# Changing a minibinder against bacterial dTDP-4-dehydrorhamnose 3,5-epimerase

The target is bacterial dTDP-4-dehydrorhamnose 3,5-epimerase.

Target sequence: MRVVETDILGCFIIYPTVFNDYRGSFTELFNLERYIDIGIIDRNTKFVQDNISFSVSGTIRGLHFQKGIHAQAKLVTCLMGRVLDVIVDCRKSSPSFGKVLTYDIDSVAKQQIYIPRGCAHGFAVLSDSAYFMYKCDNYYNRESDSGIVYNDPDLKINWFVDNGLPLISEKDRNLPTWNNCYKFE

Starting binder sequence: MEFPASDVRFLRRIFRKYPRDIGDSDFDELEEQLFNLMRHRYRDRMTEEEFKDNLRRIFEEVR

Backbone model:
């Protein structure tokens, strides 16, 4: 297992060990004790909800967070395909406040990204399709669900999908701008 | 070192979306974005200069 610190405090890229042979591959997807021992995940962290999505090429989902006490840390993984993963630090007291990170991750290297509470998260499908999975340390809460609009003029995120033709929900198109979005303390 | 085949295919797909006569400053911006996107794959195995040289070579092959 190799761990890469990112420019967002508490955000890590995790390269698990992938065992390959002529039949395919095996990877330990999650081991709580191992992640606590390395210091990636707080010992009090409890992942309580796992989500999976299937998305076609050119899909953008995000940028999402839940406000207040419903905030979520996430451990994200691409199970099939290749995605651009985007993280924005929305924590006003953080030394990385306002930092935008983009990483391409895929189902061959099986990178995981640990995203601490207080960050916005989204992804774009770069392959023909993708299965994307994430663990959350807090339950979904509709009233706290919010985020940042994908095409914010100040963040200027290049999603590497066809300009003008991304597949994105009406909800995500109408998320607040960076200047107007909720910020964490 | 050279990019693995899956990364070469990905980069070719990206570059085919850009005009063959892309200006130098627009290409430099794209190059920097791709380096930042992908550097986590190559951090200890390829320098930034090596990465960008390989990237430019692939672009010239596609254009």
């Amino acid at each position: 297992m190799r761990v890469v610190e990112t420019d967002i405090l508490g955000c890590f890229i995790i390269y698990p060990t992938v065992f390959n042979d002529y039949r395919g591959s095996f990877t330990e997807l999650f081991n709580l004790e191992r992640y606590i021992d390395i210091g990636i995940i707080d010992r009090n962290t409890k992942f309580v909800q796992d989500n999976i999505s299937f998305s076609v090429s050119g899909t953008i989902r995000g940028l999402h967070f839940q406000k207040g006490i419903h905030a979520q840390a996430k451990l994200v993984t691409c199970l099939m395909g290749r995605v651009l993963d985007v993280i924005v630090d929305c924590r006003k007291s953080s030394p990385s406040f306002g930092k935008v990170l983009t990483y391409d991750i895929d189902s061959v290297a099986k990178q995981q990204i640990y995203i601490p509470r207080g960050c916005a998260h989204g992804f774009a499908v770069l392959s023909d399709s993708a299965y994307f999975m994430y663990k959350c340390d807090n339950y979904y809460n509709r009233e706290s669900d919010s985020g940042i609009v994908y095409n914010d003029p100040d963040l200027k995120i290049n999603w590497f999908v066809d300009n003008g033709l991304p597949l994105i929900s009406e909800k995500d198109r109408n998320l607040p701008t960076w200047n107007n979005c909720y910020k964490f303390e | 070192m050279e990019f693995p085949a899956s990364d070469v295919r990905f980069l070719r797909r990206i570059f085919r979306k850009y005009p063959r006569d892309i200006g130098d400053s627009d290409f430099d911006e794209l190059e920097e974005q791709l380096f930042n996107l992908m550097r986590h794959r190559y951090r200890d195995r390829m320098t930034e200069e090596e990465f960008k040289d390989n990237l430019r070579r692939i672009f010239e092959e596609v254009r």

Every structure and every effect on binding described here comes from a computational model's assessment of the interface, and none has been measured.

## L37V

The candidate carrying L37V outperforms the starting design in silico and becomes the template, the design on which further changes are made. With Leu37 in its second helix, the binder cannot be placed reliably on the target. With Val37 it settles into position: the side chain rests against the target's Leu84, Thr102 and Phe160, and the backbone forms a hydrogen bond with that of target Asp104. A plausible reading is that the shorter side chain lets the helix come close enough to make this bond.

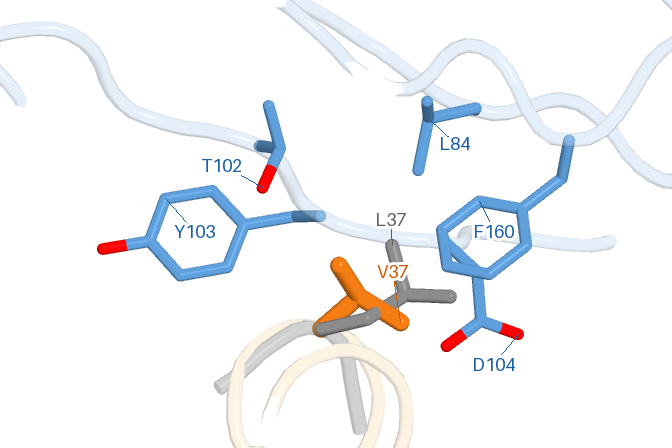
L37V is shown with the old side chain in gray, the new one in orange, and target residues Leu84, Thr102, Tyr103, Asp104 and Phe160 in blue. Dashes in these pictures mark polar contacts in a single prediction; the description keeps to bonds found in a majority of the models.

## R13W

R13W leaves predicted binding about the same, so the template keeps its arginine. From the first helix, Arg13 forms a salt bridge with target Asp128, hydrogen-bonds to Ser57 and lies against Ser127. Tryptophan exchanges all of this for nonpolar contact with target Leu126. Either the two sets of interactions are of similar value, or neither contributes much.

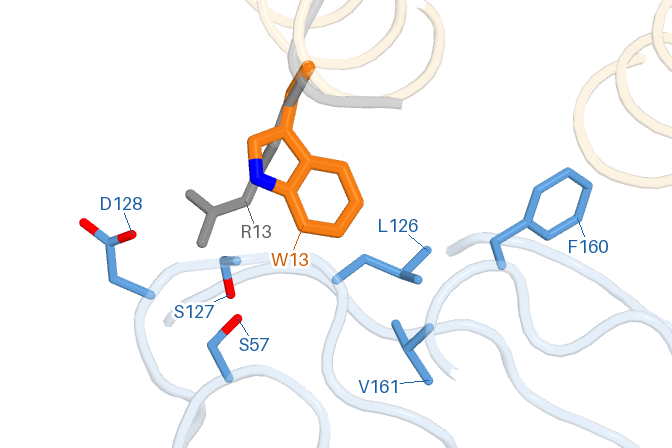
R13W is shown with target residues Ser57, Leu126, Ser127, Asp128, Phe160 and Val161.

## R13D + V37A

Together, R13D + V37A are predicted to improve binding, and both enter the template. Asp13 gives up the arginine's contacts and makes no lasting ones of its own. Ala37 loses valine's packing but retains the backbone hydrogen bond to target Asp104. Elsewhere, binder Gln33 comes to rest on target Phe160, and binder Asp7 is no longer close to the like charge of target Asp106.

Both changed positions lose contacts, yet the design advances. A small residue at 37 may let the binder seat itself better overall, although this candidate cannot separate the effects of the two changes.

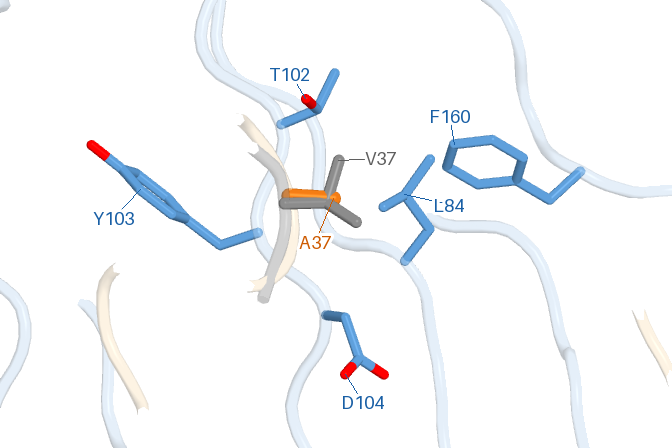
V37A is shown among target residues Leu84, Thr102, Tyr103, Asp104 and Phe160.

## D21N

D21N makes no appreciable difference in silico and is not kept. Position 21 lies in a binder loop, where neither aspartate nor asparagine engages the target consistently. Removing a negative charge here appears to matter little.

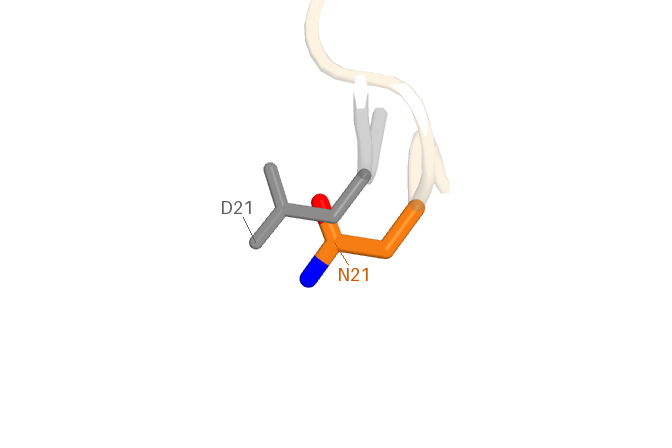
D21N is shown with no target residue near enough to draw.

## R41K + D44E

The candidate with R41K + D44E performs on a par with the template in silico, and neither change is adopted. In the second helix, Arg41 forms salt bridges with target Asp104 and Asp106, and also lies along Asp104 and hydrogen-bonds to its backbone. Of these interactions, lysine retains only the Asp104 salt bridge. Both side chains sit near the positive charge of target Arg82. Loop position 44 stays free of the target with either acid.

Meanwhile, the backbone of binder Ser6 gains a hydrogen bond to target Arg82. One like-charge pairing appears (binder Asp7 with target Asp104) as another disappears (binder Arg43 with target Arg2). The gains and losses may roughly cancel.

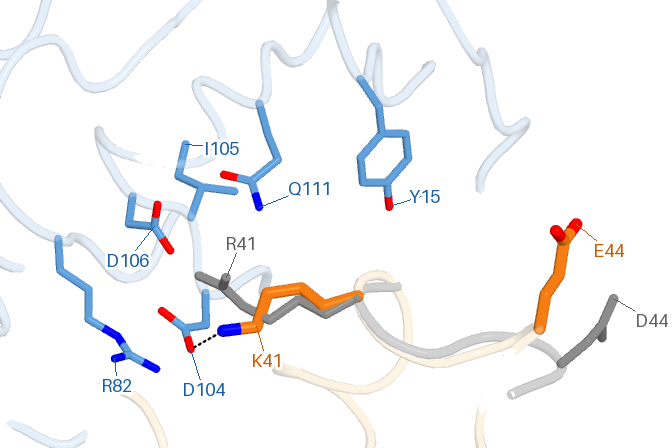
R41K + D44E is shown with target residues Tyr15, Arg82, Asp104, Ile105, Asp106 and Gln111.

## H40F

H40F is predicted to impair binding severely, and the template stands. His40, in the second helix, fits against the target's Ile13, Tyr103 and Gln111, while its side chain hydrogen-bonds to Tyr15 and to the backbone of Asp104.

Phenylalanine keeps the bond from its own backbone to target Tyr15 and finds ample packing, against Val4, Thr6, Ile13, Leu101 and Tyr103. Its ring has no nitrogen atoms, however, and both side-chain hydrogen bonds vanish. New contacts from binder Arg43 to target Val4 and from binder Asp44 to target Arg2 do not compensate. Because this is a single change, it is good evidence for the importance of His40, probably through its polar ring.

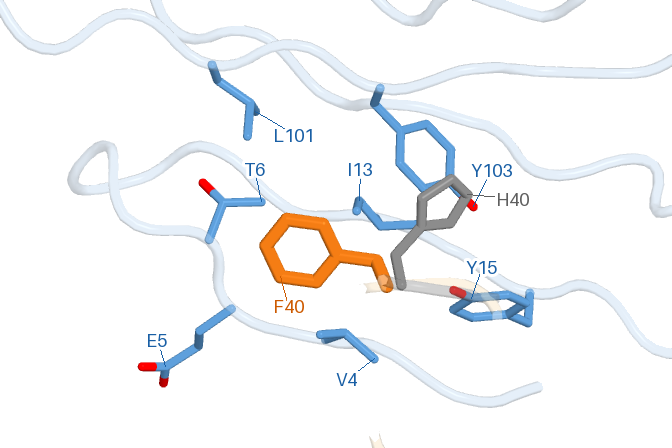
H40F is shown with target residues including Val4, Thr6, Ile13, Tyr15, Leu101 and Tyr103.

## F10K + Q33S + M38H + R41W

With F10K + Q33S + M38H + R41W, the candidate underperforms by a wide margin in silico and is discarded. In the template, Phe10 of the first helix lies against target Arg82, Asp104 and Leu126. From the second helix, Gln33 engages target Asn158 and Phe160, Met38 leans on Asp104, and Arg41 pairs with Asp104 and Asp106.

The changed binder has no dependable placement, so its contacts cannot be read. Putting a charge in place of an aromatic ring, shortening a hydrogen-bonding side chain or removing salt bridges could each be costly, but the loss cannot be assigned to any one change.

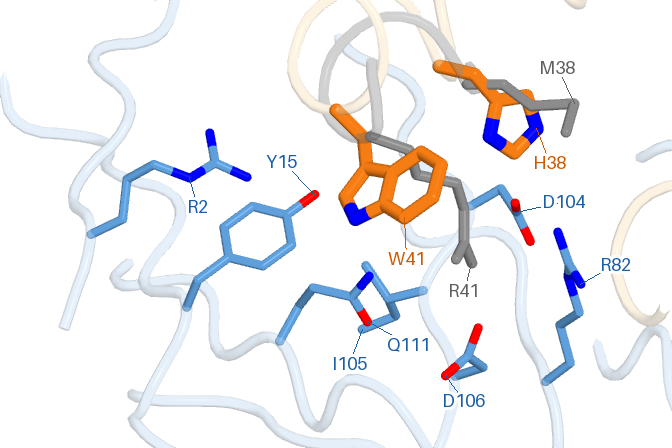
R41W and M38H are shown with the candidate laid onto the template's pose, near target residues including Tyr15, Arg82, Asp104 and Asp106.

## D13K + K17Q + D28L + R41K

The combination D13K + K17Q + D28L + R41K outperforms the template in silico and replaces it. In the first helix, Lys13 just grazes target Ser57 and Leu126, while Gln17 rests against target Asp162, giving up the hydrogen bond that Lys17 makes to the backbone of Phe160. Position 28, in the second helix, has no lasting contact before or after. Lys41 again keeps the salt bridge to target Asp104 and loses the one to Asp106.

Nearby contacts shift too. Binder Ser6 bonds through its backbone to target Arg82, and Ala37 meets target Thr102, while binder Leu30 eases away from target Phe160 and binder Asp7 nears target Asp104. Since R41K brings no gain when paired with D44E, the other changes may be responsible, but none is isolated.

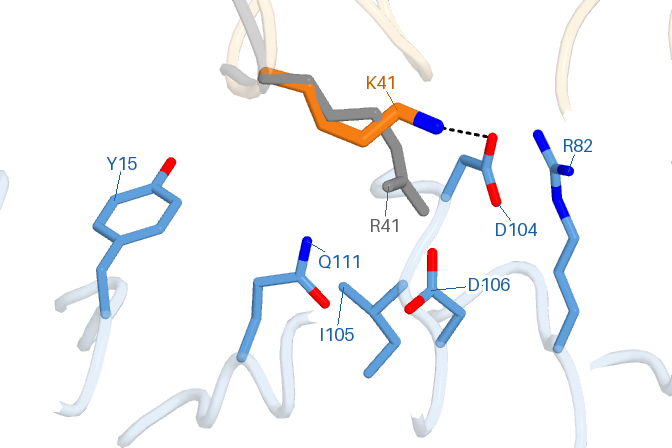
R41K is shown beside target residues Tyr15, Arg82, Asp104, Ile105, Asp106 and Gln111.

## F10Q + H40V

F10Q + H40V is predicted to impair binding greatly and is not carried forward. The binder no longer adopts a reliable position on the target. Glutamine replaces the aromatic ring that lies against target Arg82 and Leu126, and valine cannot reproduce histidine's side-chain hydrogen bonds to target Tyr15 and Asp104. The result agrees with H40F, though the share due to position 10 is unknown.

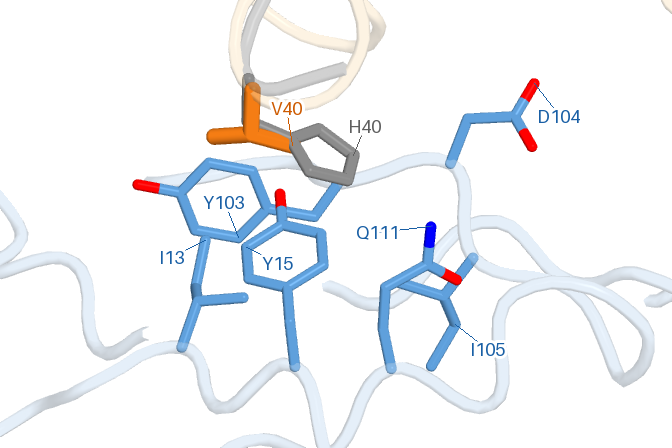
H40V is shown with target residues Ile13, Tyr15, Tyr103, Asp104, Ile105 and Gln111.

## R39Y

The single change R39Y is predicted to improve binding and joins the template. Arg39, in the second helix, only brushes the target's Asp7, and tyrosine has no persistent partner on the target. Elsewhere, binder Gln17 gains a hydrogen bond to target Asp162, while Ala37 loses contact with target Thr102 and His40 with target Gln111. These contacts do not clearly explain the gain, which may be indirect.

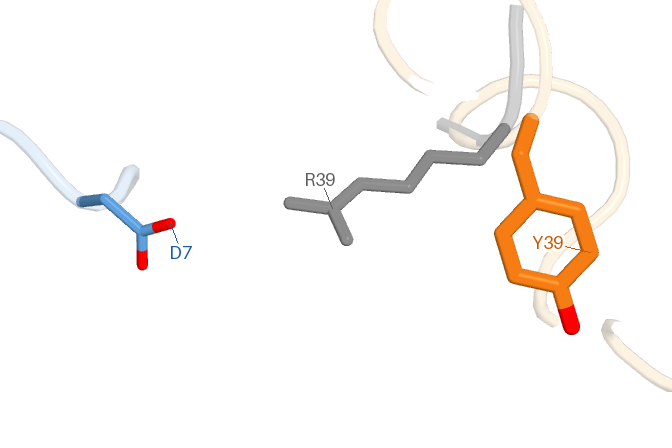
R39Y is shown with the target's Asp7.

## S6A + T47S

Predicted binding is essentially unchanged by S6A + T47S, so the template stays as it is. Position 6, in the first helix, bonds to target Arg82 through its backbone, which alanine can do as well as serine. Loop position 47 remains uninvolved with either residue. The hydrogen bond from binder Gln17 to target Asp162 disappears at no evident cost, a reason not to credit it with the gain from R39Y.

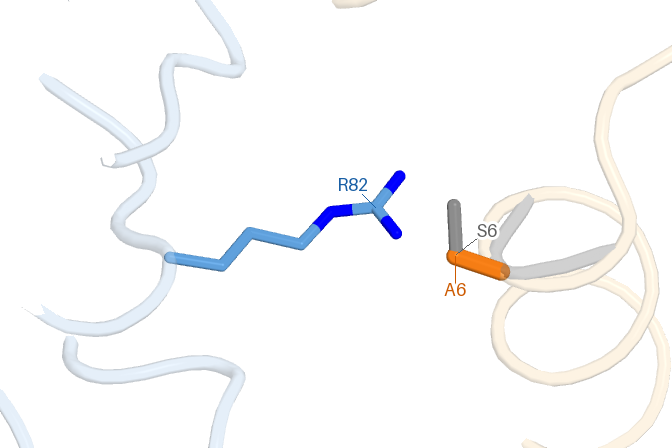
S6A is shown next to target Arg82.

## F10L + Q17L + L30F + D44N

The candidate bearing F10L + Q17L + L30F + D44N underperforms sharply in silico and is set aside. Leu10 still meets target Arg82 and Leu126 but does not reach Phe160, which Phe10 touches in the current template. Leu17 rests on target Val161 and loses glutamine's hydrogen bonds to Asp162 and the backbone of Asn163. Phe30, in the second helix, makes fuller contact with target Phe160 than leucine does, and position 44 merely skims target Arg2 either way.

Binder Lys41 even gains packing against target Asp104 and a salt bridge to Asp106, so added contacts are no guarantee of progress. The losses at positions 10 and 17 are reasonable suspects, but neither is tested alone.

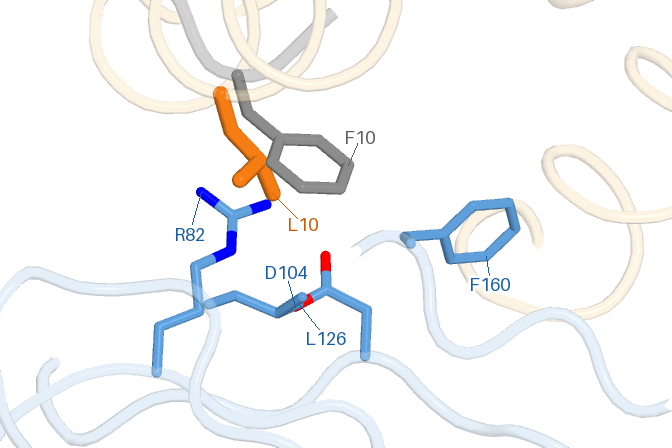
F10L is shown with target residues Arg82, Asp104, Leu126 and Phe160.

## R12K + G23S

R12K + G23S roughly matches the template in silico and is not retained. Position 12 is in the first helix and position 23 in a loop, and neither holds a contact with the target before or after. A neutral result suits mild changes outside the interface.

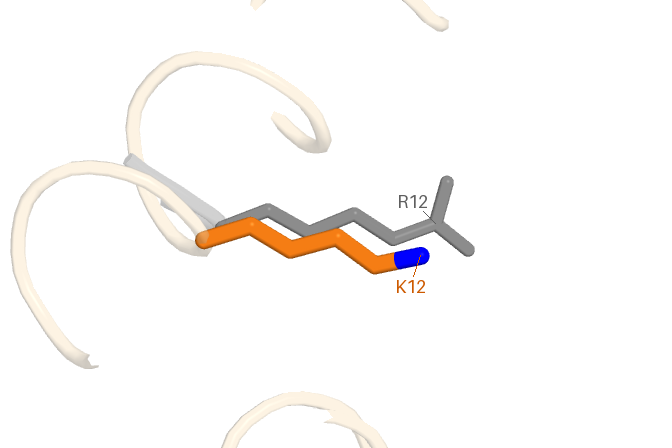
R12K is shown with no target residue within drawing distance.

## D44E

On its own, D44E has little predicted effect on binding, and the template keeps Asp44. Aspartate only just reaches target Arg2, whereas the longer glutamate lies against it and forms a salt bridge. Such a pair may earn little on a loop, where the attraction can be offset by the cost of shedding water and ordering flexible side chains.

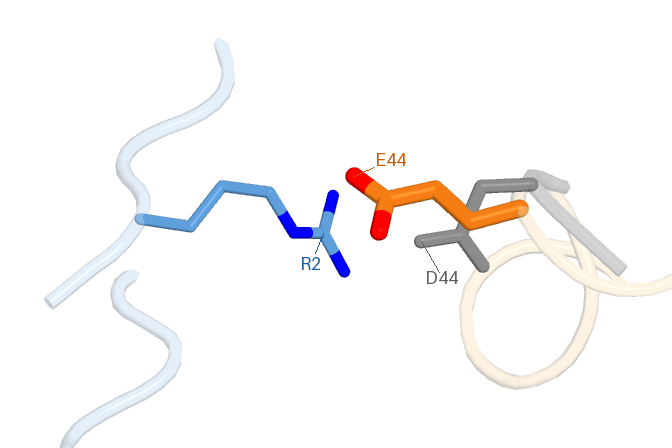
D44E is shown with target Arg2.

## I22M

With I22M, computed binding stays about level, and the change is dropped. Neither isoleucine nor methionine at this binder loop position makes sustained contact with the target. As with positions 21 and 23, the loop appears tolerant of modest changes.

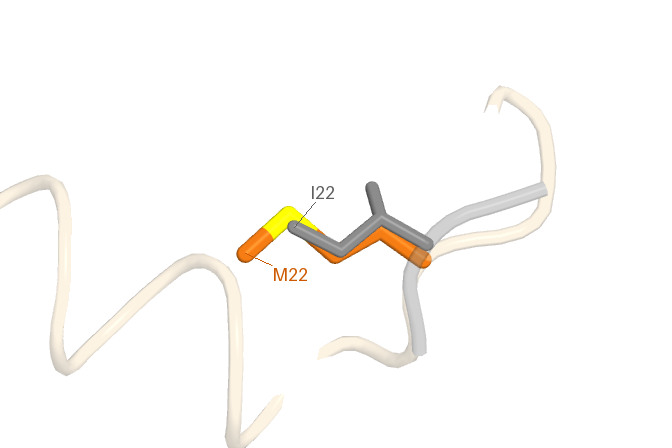
I22M is shown without target residues, as none lies close enough.

## The final design and what the target wants

The best design overall is the template obtained with R39Y, which far outperforms the starting binder in silico and has a confidently predicted interface. Its net changes are R13K + K17Q + D28L + L37A + R39Y + R41K.

Final binder sequence: MEFPASDVRFLRKIFRQYPRDIGDSDFLELEEQLFNAMYHKYRDRMTEEEFKDNLRRIFEEVR

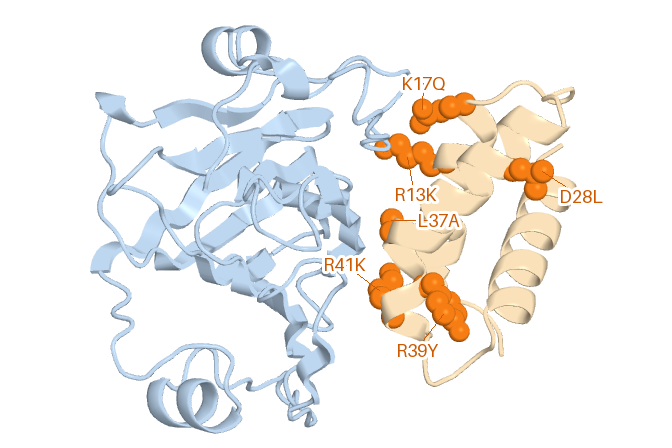
The whole final complex is shown with the target in pale blue, the binder in pale orange, and side chains that differ from the start as orange spheres.

The predictions favor a binder whose second helix lies close against the target strand containing Tyr103 and Asp104. The clearest requirements are at binder positions 37 and 40. Position 37 should be small, as alanine and valine both permit the backbone hydrogen bond to target Asp104. Position 40 favors histidine, which combines packing against target Tyr103 with hydrogen bonds to Tyr15 and the Asp104 backbone. Binder Met38 and a positive residue at 41, either lysine or arginine, complete the contacts around Asp104.

A second patch centers on target Phe160, which is met by binder Phe10, Ile14, Gln33 and Leu34. Phe10 also reaches target Arg82 and Leu126, and Arg82 is further held by the binder's Ser6 backbone and Asp7 side chain. At the edge of the patch, Gln33 hydrogen-bonds to target Asn158, and Gln17 to target Asp162 and Asn163. The predictions favor keeping an aromatic ring at 10 and long polar side chains at 17 and 33, though that evidence comes only from combined changes. They also favor tyrosine over arginine at 39, for no clear structural reason.

The choices to avoid in the binder, according to the predictions, are leucine at 37, a nonpolar replacement for His40, and dissimilar replacements at several of these core positions at once. Mild changes at positions 12, 21 to 23 and 47, or an added salt bridge from 44, bring little predicted benefit.